User: The target is the uncharacterized protein ycf35 from Pyropia yezoensis. Its site combines a strand edge, whose backbone can form hydrogen bonds, with helices bearing both greasy and charged side chains. How does a 68-residue minibinder satisfy such mixed chemistry?

Target: MSHFTKIQTTIQDLNLLKHALTDLGLIWQMNSSHIKVGENNQHKVDILIKQDNLSHIGFTWNDNRYHLVADLQLWEQPWSLEVFLDKLSQKYAYYSIIEETKKQGFEKMQQISQKDGSIKLIVQRWNY

Starting binder: MSKRKGRPPSKDTIPAILEIKIDEEDGKIYTKITIKGSVEDPEDKEEMEELVELLKKKVSKITGRPVE

The two are predicted to dock like this:
């Protein structure tokens, strides 16, 4: 019995989503057609993550944001769905910080991982 | 065109440090995000604080969690 799930996320930027997925070690591809999610369910997704069981995971644009599409009974990722979404939002947030800092005119000069687990970004803005 | 290509940090720049920390609970789910910013020149403090507040709002919307 399939347990199709469509979950709203806060993700609104395709390129940042791609970066976040890559950082999590996921192999994704762009998609423009419907994919199979669970038994006999086909859904249009913009990003496809293949699973060996042929029940794929996808992200689809709806209502001004991305939604995760998956069958939870056929979920074969190494994290539970909750942990996966939490880690995804963490990576997405990090790349959003980089993009916004750049948009505000700051340039990243150095990134330092600190032993307490934090990340120090040394940034610079030119005054003109 | 910029006239200051390749310059080291100086009073014509706003060198700054953003420190981002994500605290995780047992089980690898994060619970708190901290964003701090600092500048060498006190005259640049307001601009850094505006950046930090903007980043905090954006990250809070993304994660659904408080940012300190």
């Amino acid at each position: 019995m399939s347990h199709f799930t469509k979950i709203q996320t806060t993700i609104q930027d395709l390129n940042l989503l791609k970066h976040a997925l890559t950082d999590l070690g996921l192999i994704w591809q762009m998609n423009s057609s419907h994919i199979k999610v669970g038994e006999n369910n086909q859904h249009k997704v913009d990003i496809l993550i293949k699973q060996d069981n042929l029940s794929h995971i996808g992200f689809t644009w709806n209502d001004n944001r991305y939604h995760l599409v998956a069958d939870l009974q056929l979920w074969e990722q190494p994290w539970s769905l909750e942990v996966f979404l939490d880690k995804l939002s963490q990576k997405y947030a990090y790349y959003s910080i980089i993009e916004e800092t750049k948009k505000q005119g700051f340039e990243k000069m150095q990134q330092i991982s600190q032993k307490d687990g934090s990340i120090k970004l040394i940034v610079q803005r030119w005054n003109y | 065109m910029s006239k200051r290509k390749g310059r080291p940090p100086s009073k014509d720049t706003i060198p700054a440090i953003l420190e981002i920390k994500i605290d995780e609970e047992d089980g690898k789910i994060y619970t708190k995000i901290t964003i701090k910013g600092s500048v060498e020149d006190p005259e640049d403090k307001e601009e850094m604080e505006e950046l930090v507040e903007l980043l905090k709002k954006k990250v809070s919307k993304i994660t659904g969690r408080p940012v300190e």

Expert: We can compare each mutant with the current lead, initially the starting binder. All structures and effects here come from computer prediction, and none is confirmed by experiment.

User: Would the binder edits E47→G + L54→Q + I62→Q disrupt binding?

Expert: No, predicted binding looks undisturbed. Glycine gives up a salt bridge to target R125, and binder Q54 only grazes target Q104, where leucine touched both E100 and Q104. Binder 62 moves its backbone hydrogen bond from target T10 to Y92. The binder adopts a different pose, which may offset the losses. The start remains the current lead.

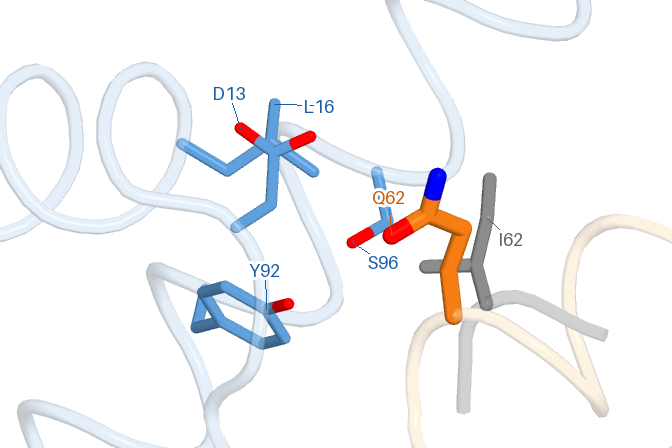
Binder edit I62→Q near target D13, L16, Y92 and S96, with the old side chain gray, the new one orange and target residues blue. In every panel, a dashed line is a polar contact in that particular model; only those that persist from model to model count as bonds in the text.

User: Is binding impaired by K11→L + D12→L?

Expert: Not at all; it's predicted to be enhanced. The charged originals made little contact. Now binder L11 rests against target Q124 and W126, while binder L12 meets target F106 and N127 and pairs its backbone with R125. Covering aromatic surface with leucine plausibly helps, though neither edit is tested alone and the pose shifts. This becomes the current lead.

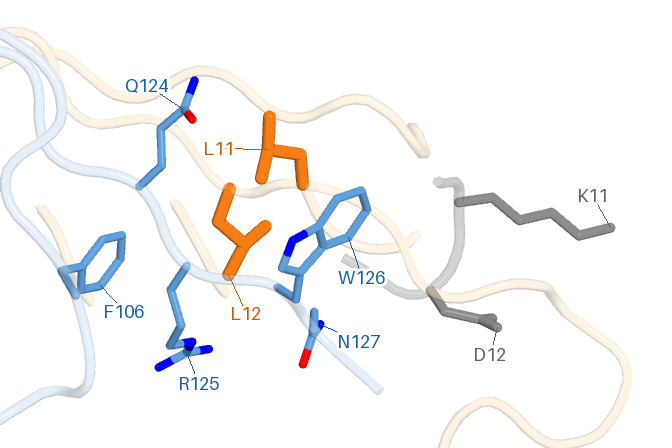
Binder edits K11→L + D12→L with target F106, Q124, R125, W126 and N127.

User: Does L12→S + A16→P + I29→N make this a weaker binder?

Expert: Yes, weaker in the prediction, so it is dropped. Serine loses the leucine's contacts, and asparagine retains little of isoleucine's hold on target E82, V83 and D86. Proline, which lacks a backbone NH, bonds to target V123 where alanine paired with L121. Any of these could contribute.

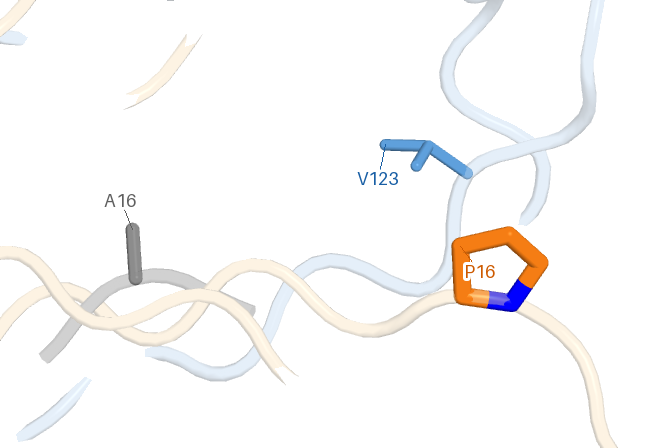
Binder edit A16→P with target V123.

User: With I20→L + I29→Y, does the binder become less sticky?

Expert: No, it is modelled as about equally sticky. Binder 20 keeps target D86 and Q90 but leaves G117, and the tyrosine holds target D86 without E82 or V83. Contacts elsewhere are both gained and lost, and the current lead stands.

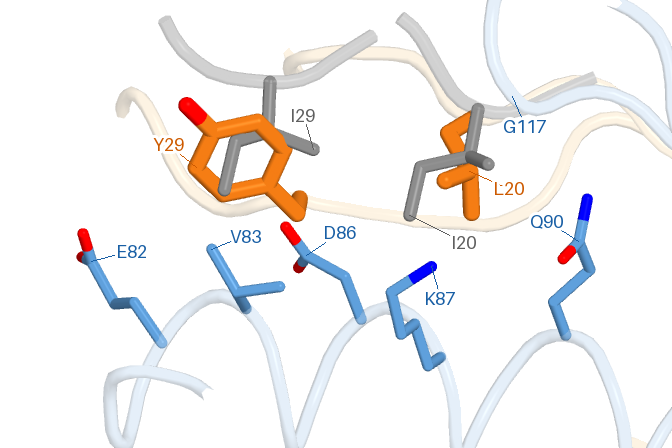
Binder edits I20→L + I29→Y with target E82, V83, D86, K87, Q90 and G117.

User: Does L11→Q + L12→Y + K21→S improve recognition of the target?

Expert: No, predicted recognition worsens greatly. Glutamine loses target Q124 and W126, while tyrosine reaches target Y128 but abandons F106 and the R125 backbone pairing. Binder 21 stays marginal. The pose changes, suggesting that the leucines help locate the strand, and the current lead keeps them.

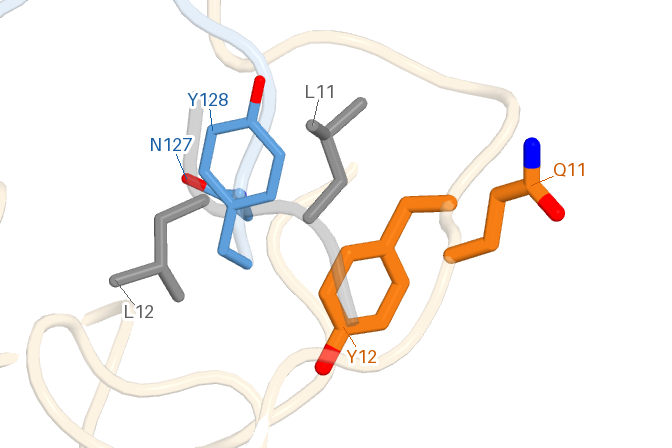
Binder edits L11→Q + L12→Y with target N127 and Y128.

User: Would R4→K + I29→N disrupt binding?

Expert: Yes, predicted binding is badly disrupted, and neither edit is kept. Arginine lay against target N127 and Y128 and bonded to the N127 backbone; lysine, despite its matching charge, finds no lasting contact. Asparagine hydrogen-bonds to target E82 but leaves D86. The pose shifts and binder S10 loses its backbone pairing, though either edit could be responsible.

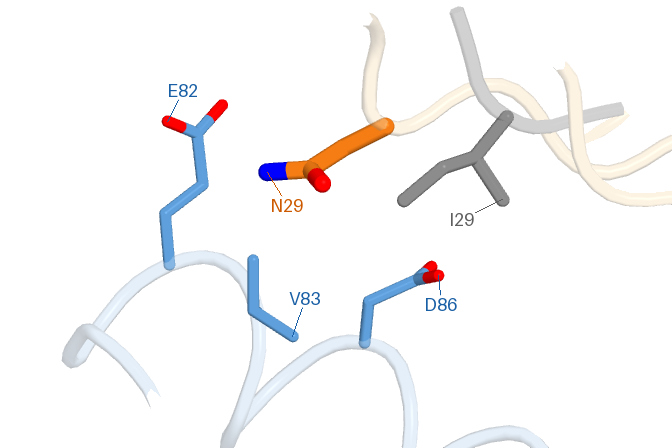
Binder edit I29→N with target E82, V83 and D86.

User: Is binding impaired by R4→V + T63→N?

Expert: Yes, severely in the prediction, so the current lead stays. Valine touches target W126 instead of N127 and Y128. Asparagine meets target Y92, giving up A93 and a backbone hydrogen bond to target T10. Binder S10 again separates from target N127, so displacement of the strand may be the cost.

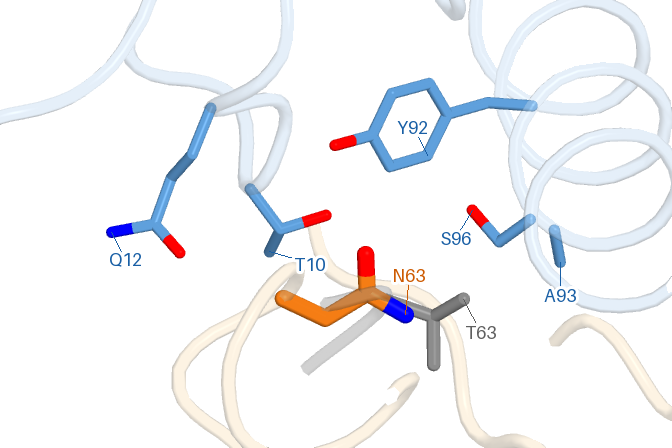
Binder edit T63→N with target T10, Q12, Y92, A93 and S96.

User: Does P15→T + I20→L + I29→Y make this a weaker binder?

Expert: No, a stronger one is predicted, and all three edits enter the current lead. Proline only brushed target L121 and I122, whereas threonine sits against target K120. The leucine and tyrosine touch target Q90 and D86, respectively. That pair was neutral without P15→T, which points to threonine in this background, perhaps because it suits a strand better than proline.

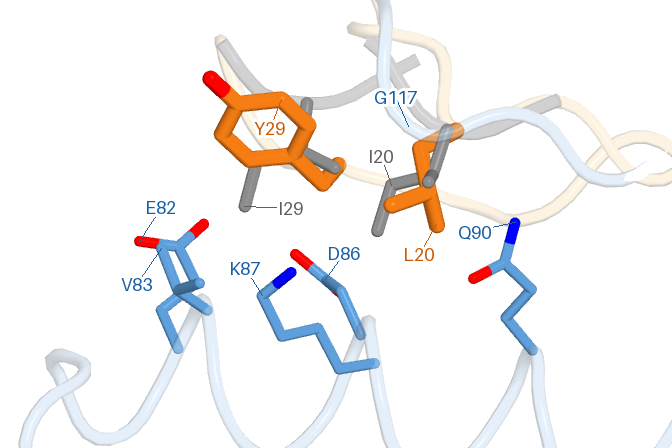
Binder edits I20→L + I29→Y beside target E82, V83, D86, K87, Q90 and G117.

User: With E24→P + E50→R + E53→N, does the binder become less sticky?

Expert: No, it is expected to be about as sticky. None of these positions holds the target before or after, which may be why the sizeable charge change matters little. The edits are not carried forward.

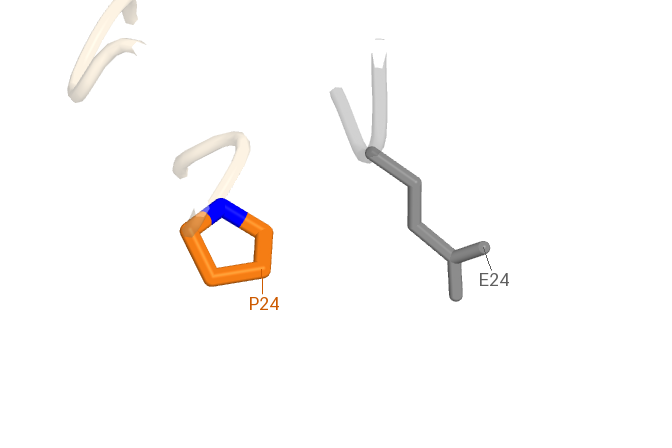
Binder edit E24→P, with no target residue near enough to draw.

User: Does S10→G + L18→N + E47→N improve recognition?

Expert: No; computed recognition is essentially unaffected, and the current lead stands. Glycine loses the backbone pairing with target N127, and binder 47 loses its salt bridge to target R125. Binder 18 leaves the greasy patch of target A93, Y94, I97 and I119, making hydrogen bonds with Q90, D116, G117 and S118. These may compensate in the shifted pose.

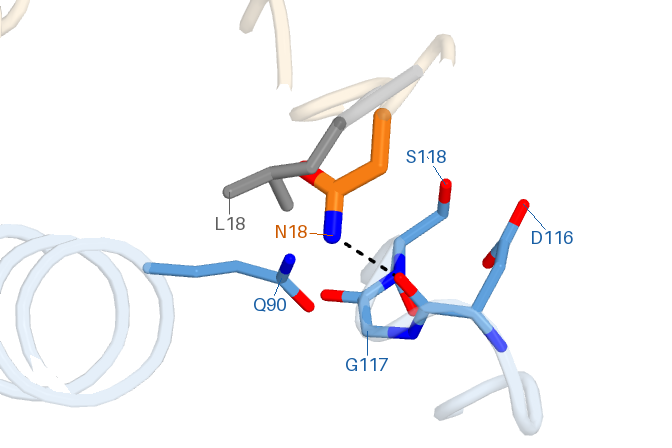
Binder edit L18→N with target Q90, D116, G117 and S118.

User: Would L12→W + T15→I + D44→Q disrupt binding?

Expert: No, modelled binding looks undisturbed. Tryptophan preserves leucine's contacts, including target F106 and the R125 backbone. Isoleucine still touches target K120, and glutamine still bonds to target N127. Each seems to do its predecessor's job, and the current lead is unchanged.

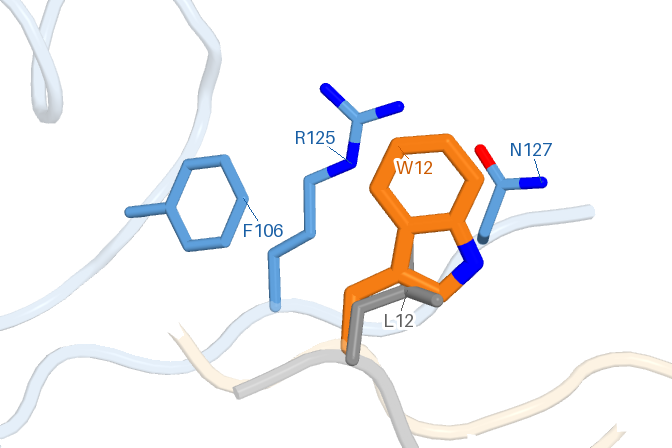
Binder edit L12→W with target F106, R125 and N127.

User: Is binding impaired by P9→M + S10→T + A16→T?

Expert: Yes, a large loss is predicted, and the mutant is discarded. Binder 9 moves from target Y128 to F106. Binder 10 and 16 lose their backbone pairings with target N127 and L121, touching I122 and Q90 instead. The pose is different, and disturbed strand pairing is a likely cause, but no single edit can be blamed.

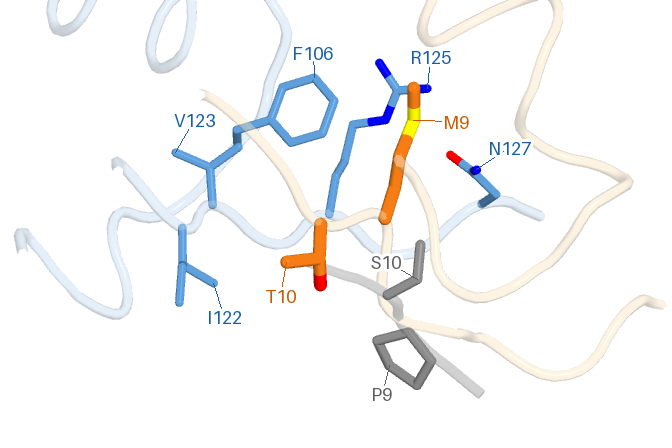
Binder edits P9→M + S10→T with target F106, I122, V123, R125 and N127.

User: Does T31→N + I33→M + I62→L make this a weaker binder?

Expert: No, predicted binding is about the same. Asparagine trades contact with target Q90 for a hydrogen bond to the D86 backbone. Methionine still meets target A93, and leucine keeps target S96 and E100 while reaching target L16. These look like even exchanges, and the current lead stays.

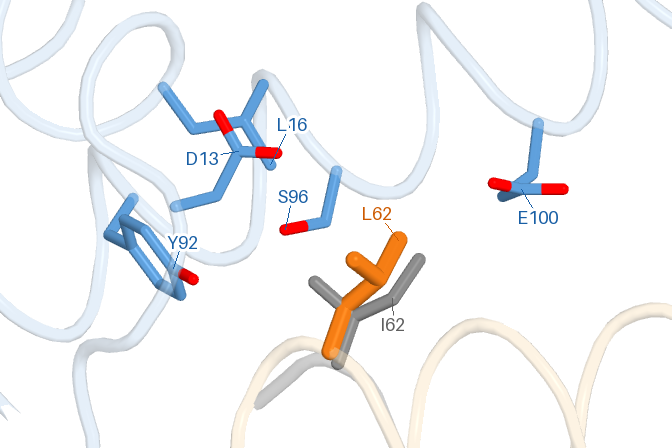
Binder edit I62→L with target D13, L16, Y92, S96 and E100.

User: With E24→P + M48→A + L51→I, does the binder become less sticky?

Expert: No, it is predicted to be slightly stickier, and becomes the current lead. Binder 24 and 48 have no stable target contact either way, and isoleucine keeps target F106 but loses Q104. Elsewhere, binder T31 gains hydrogen bonds to target D86. The edited residues' own contacts don't explain the gain.

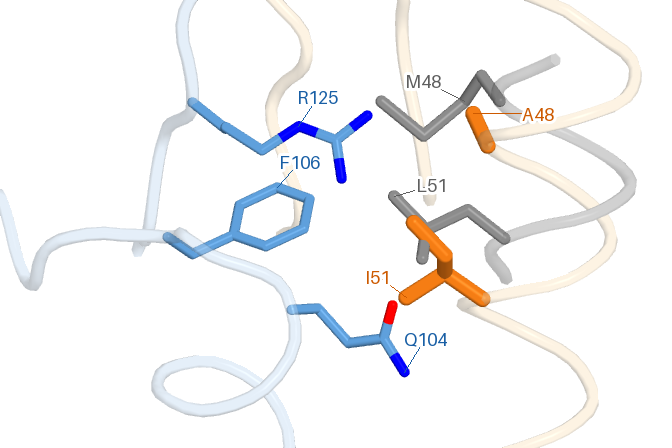
Binder edits M48→A + L51→I with target Q104, F106 and R125.

User: Which design is best overall?

Expert: The one carrying K11→L + D12→L + P15→T + I20→L + E24→P + I29→Y + M48→A + L51→I. It is predicted to bind far better than the start, with a confidently modelled interface.

Final binder: MSKRKGRPPSLLTITAILELKIDPEDGKYYTKITIKGSVEDPEDKEEAEEIVELLKKKVSKITGRPVE

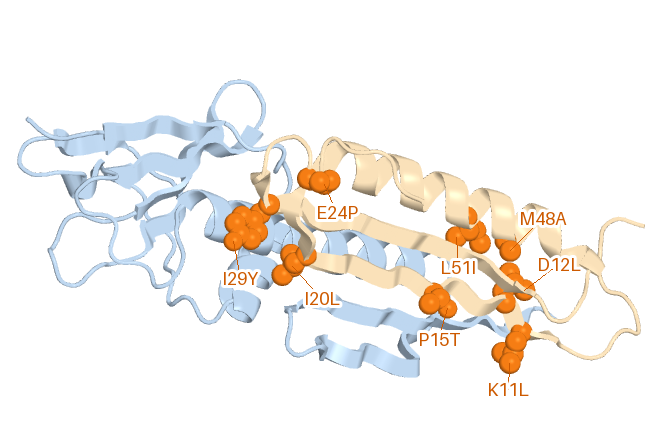
The final complex, with the target pale blue, the binder pale orange and side chains that differ from the start as orange spheres.

User: What does this target want from a binder?

Expert: The predictions favor a strand whose backbone pairs binder 10, 12, 14, 16 and 18 with target N127, R125, V123, L121 and I119. They favor hydrophobic side chains at binder 11 and 12, against target W126 and F106: leucine at both, with tryptophan tolerated at 12. At binder 15, threonine is preferred to proline, and isoleucine also seems acceptable.

On the target's helices, binder L55 and V59 cover target I97, and isoleucine or tyrosine at binder 29 lies against target D86. The salt bridge from binder E47 appears dispensable.

Be wary of glutamine at binder 11, serine or tyrosine at 12, asparagine at 29, and replacing binder R4, P9 or A16. Each accompanies weaker predicted binding and a moved pose, though always alongside other edits.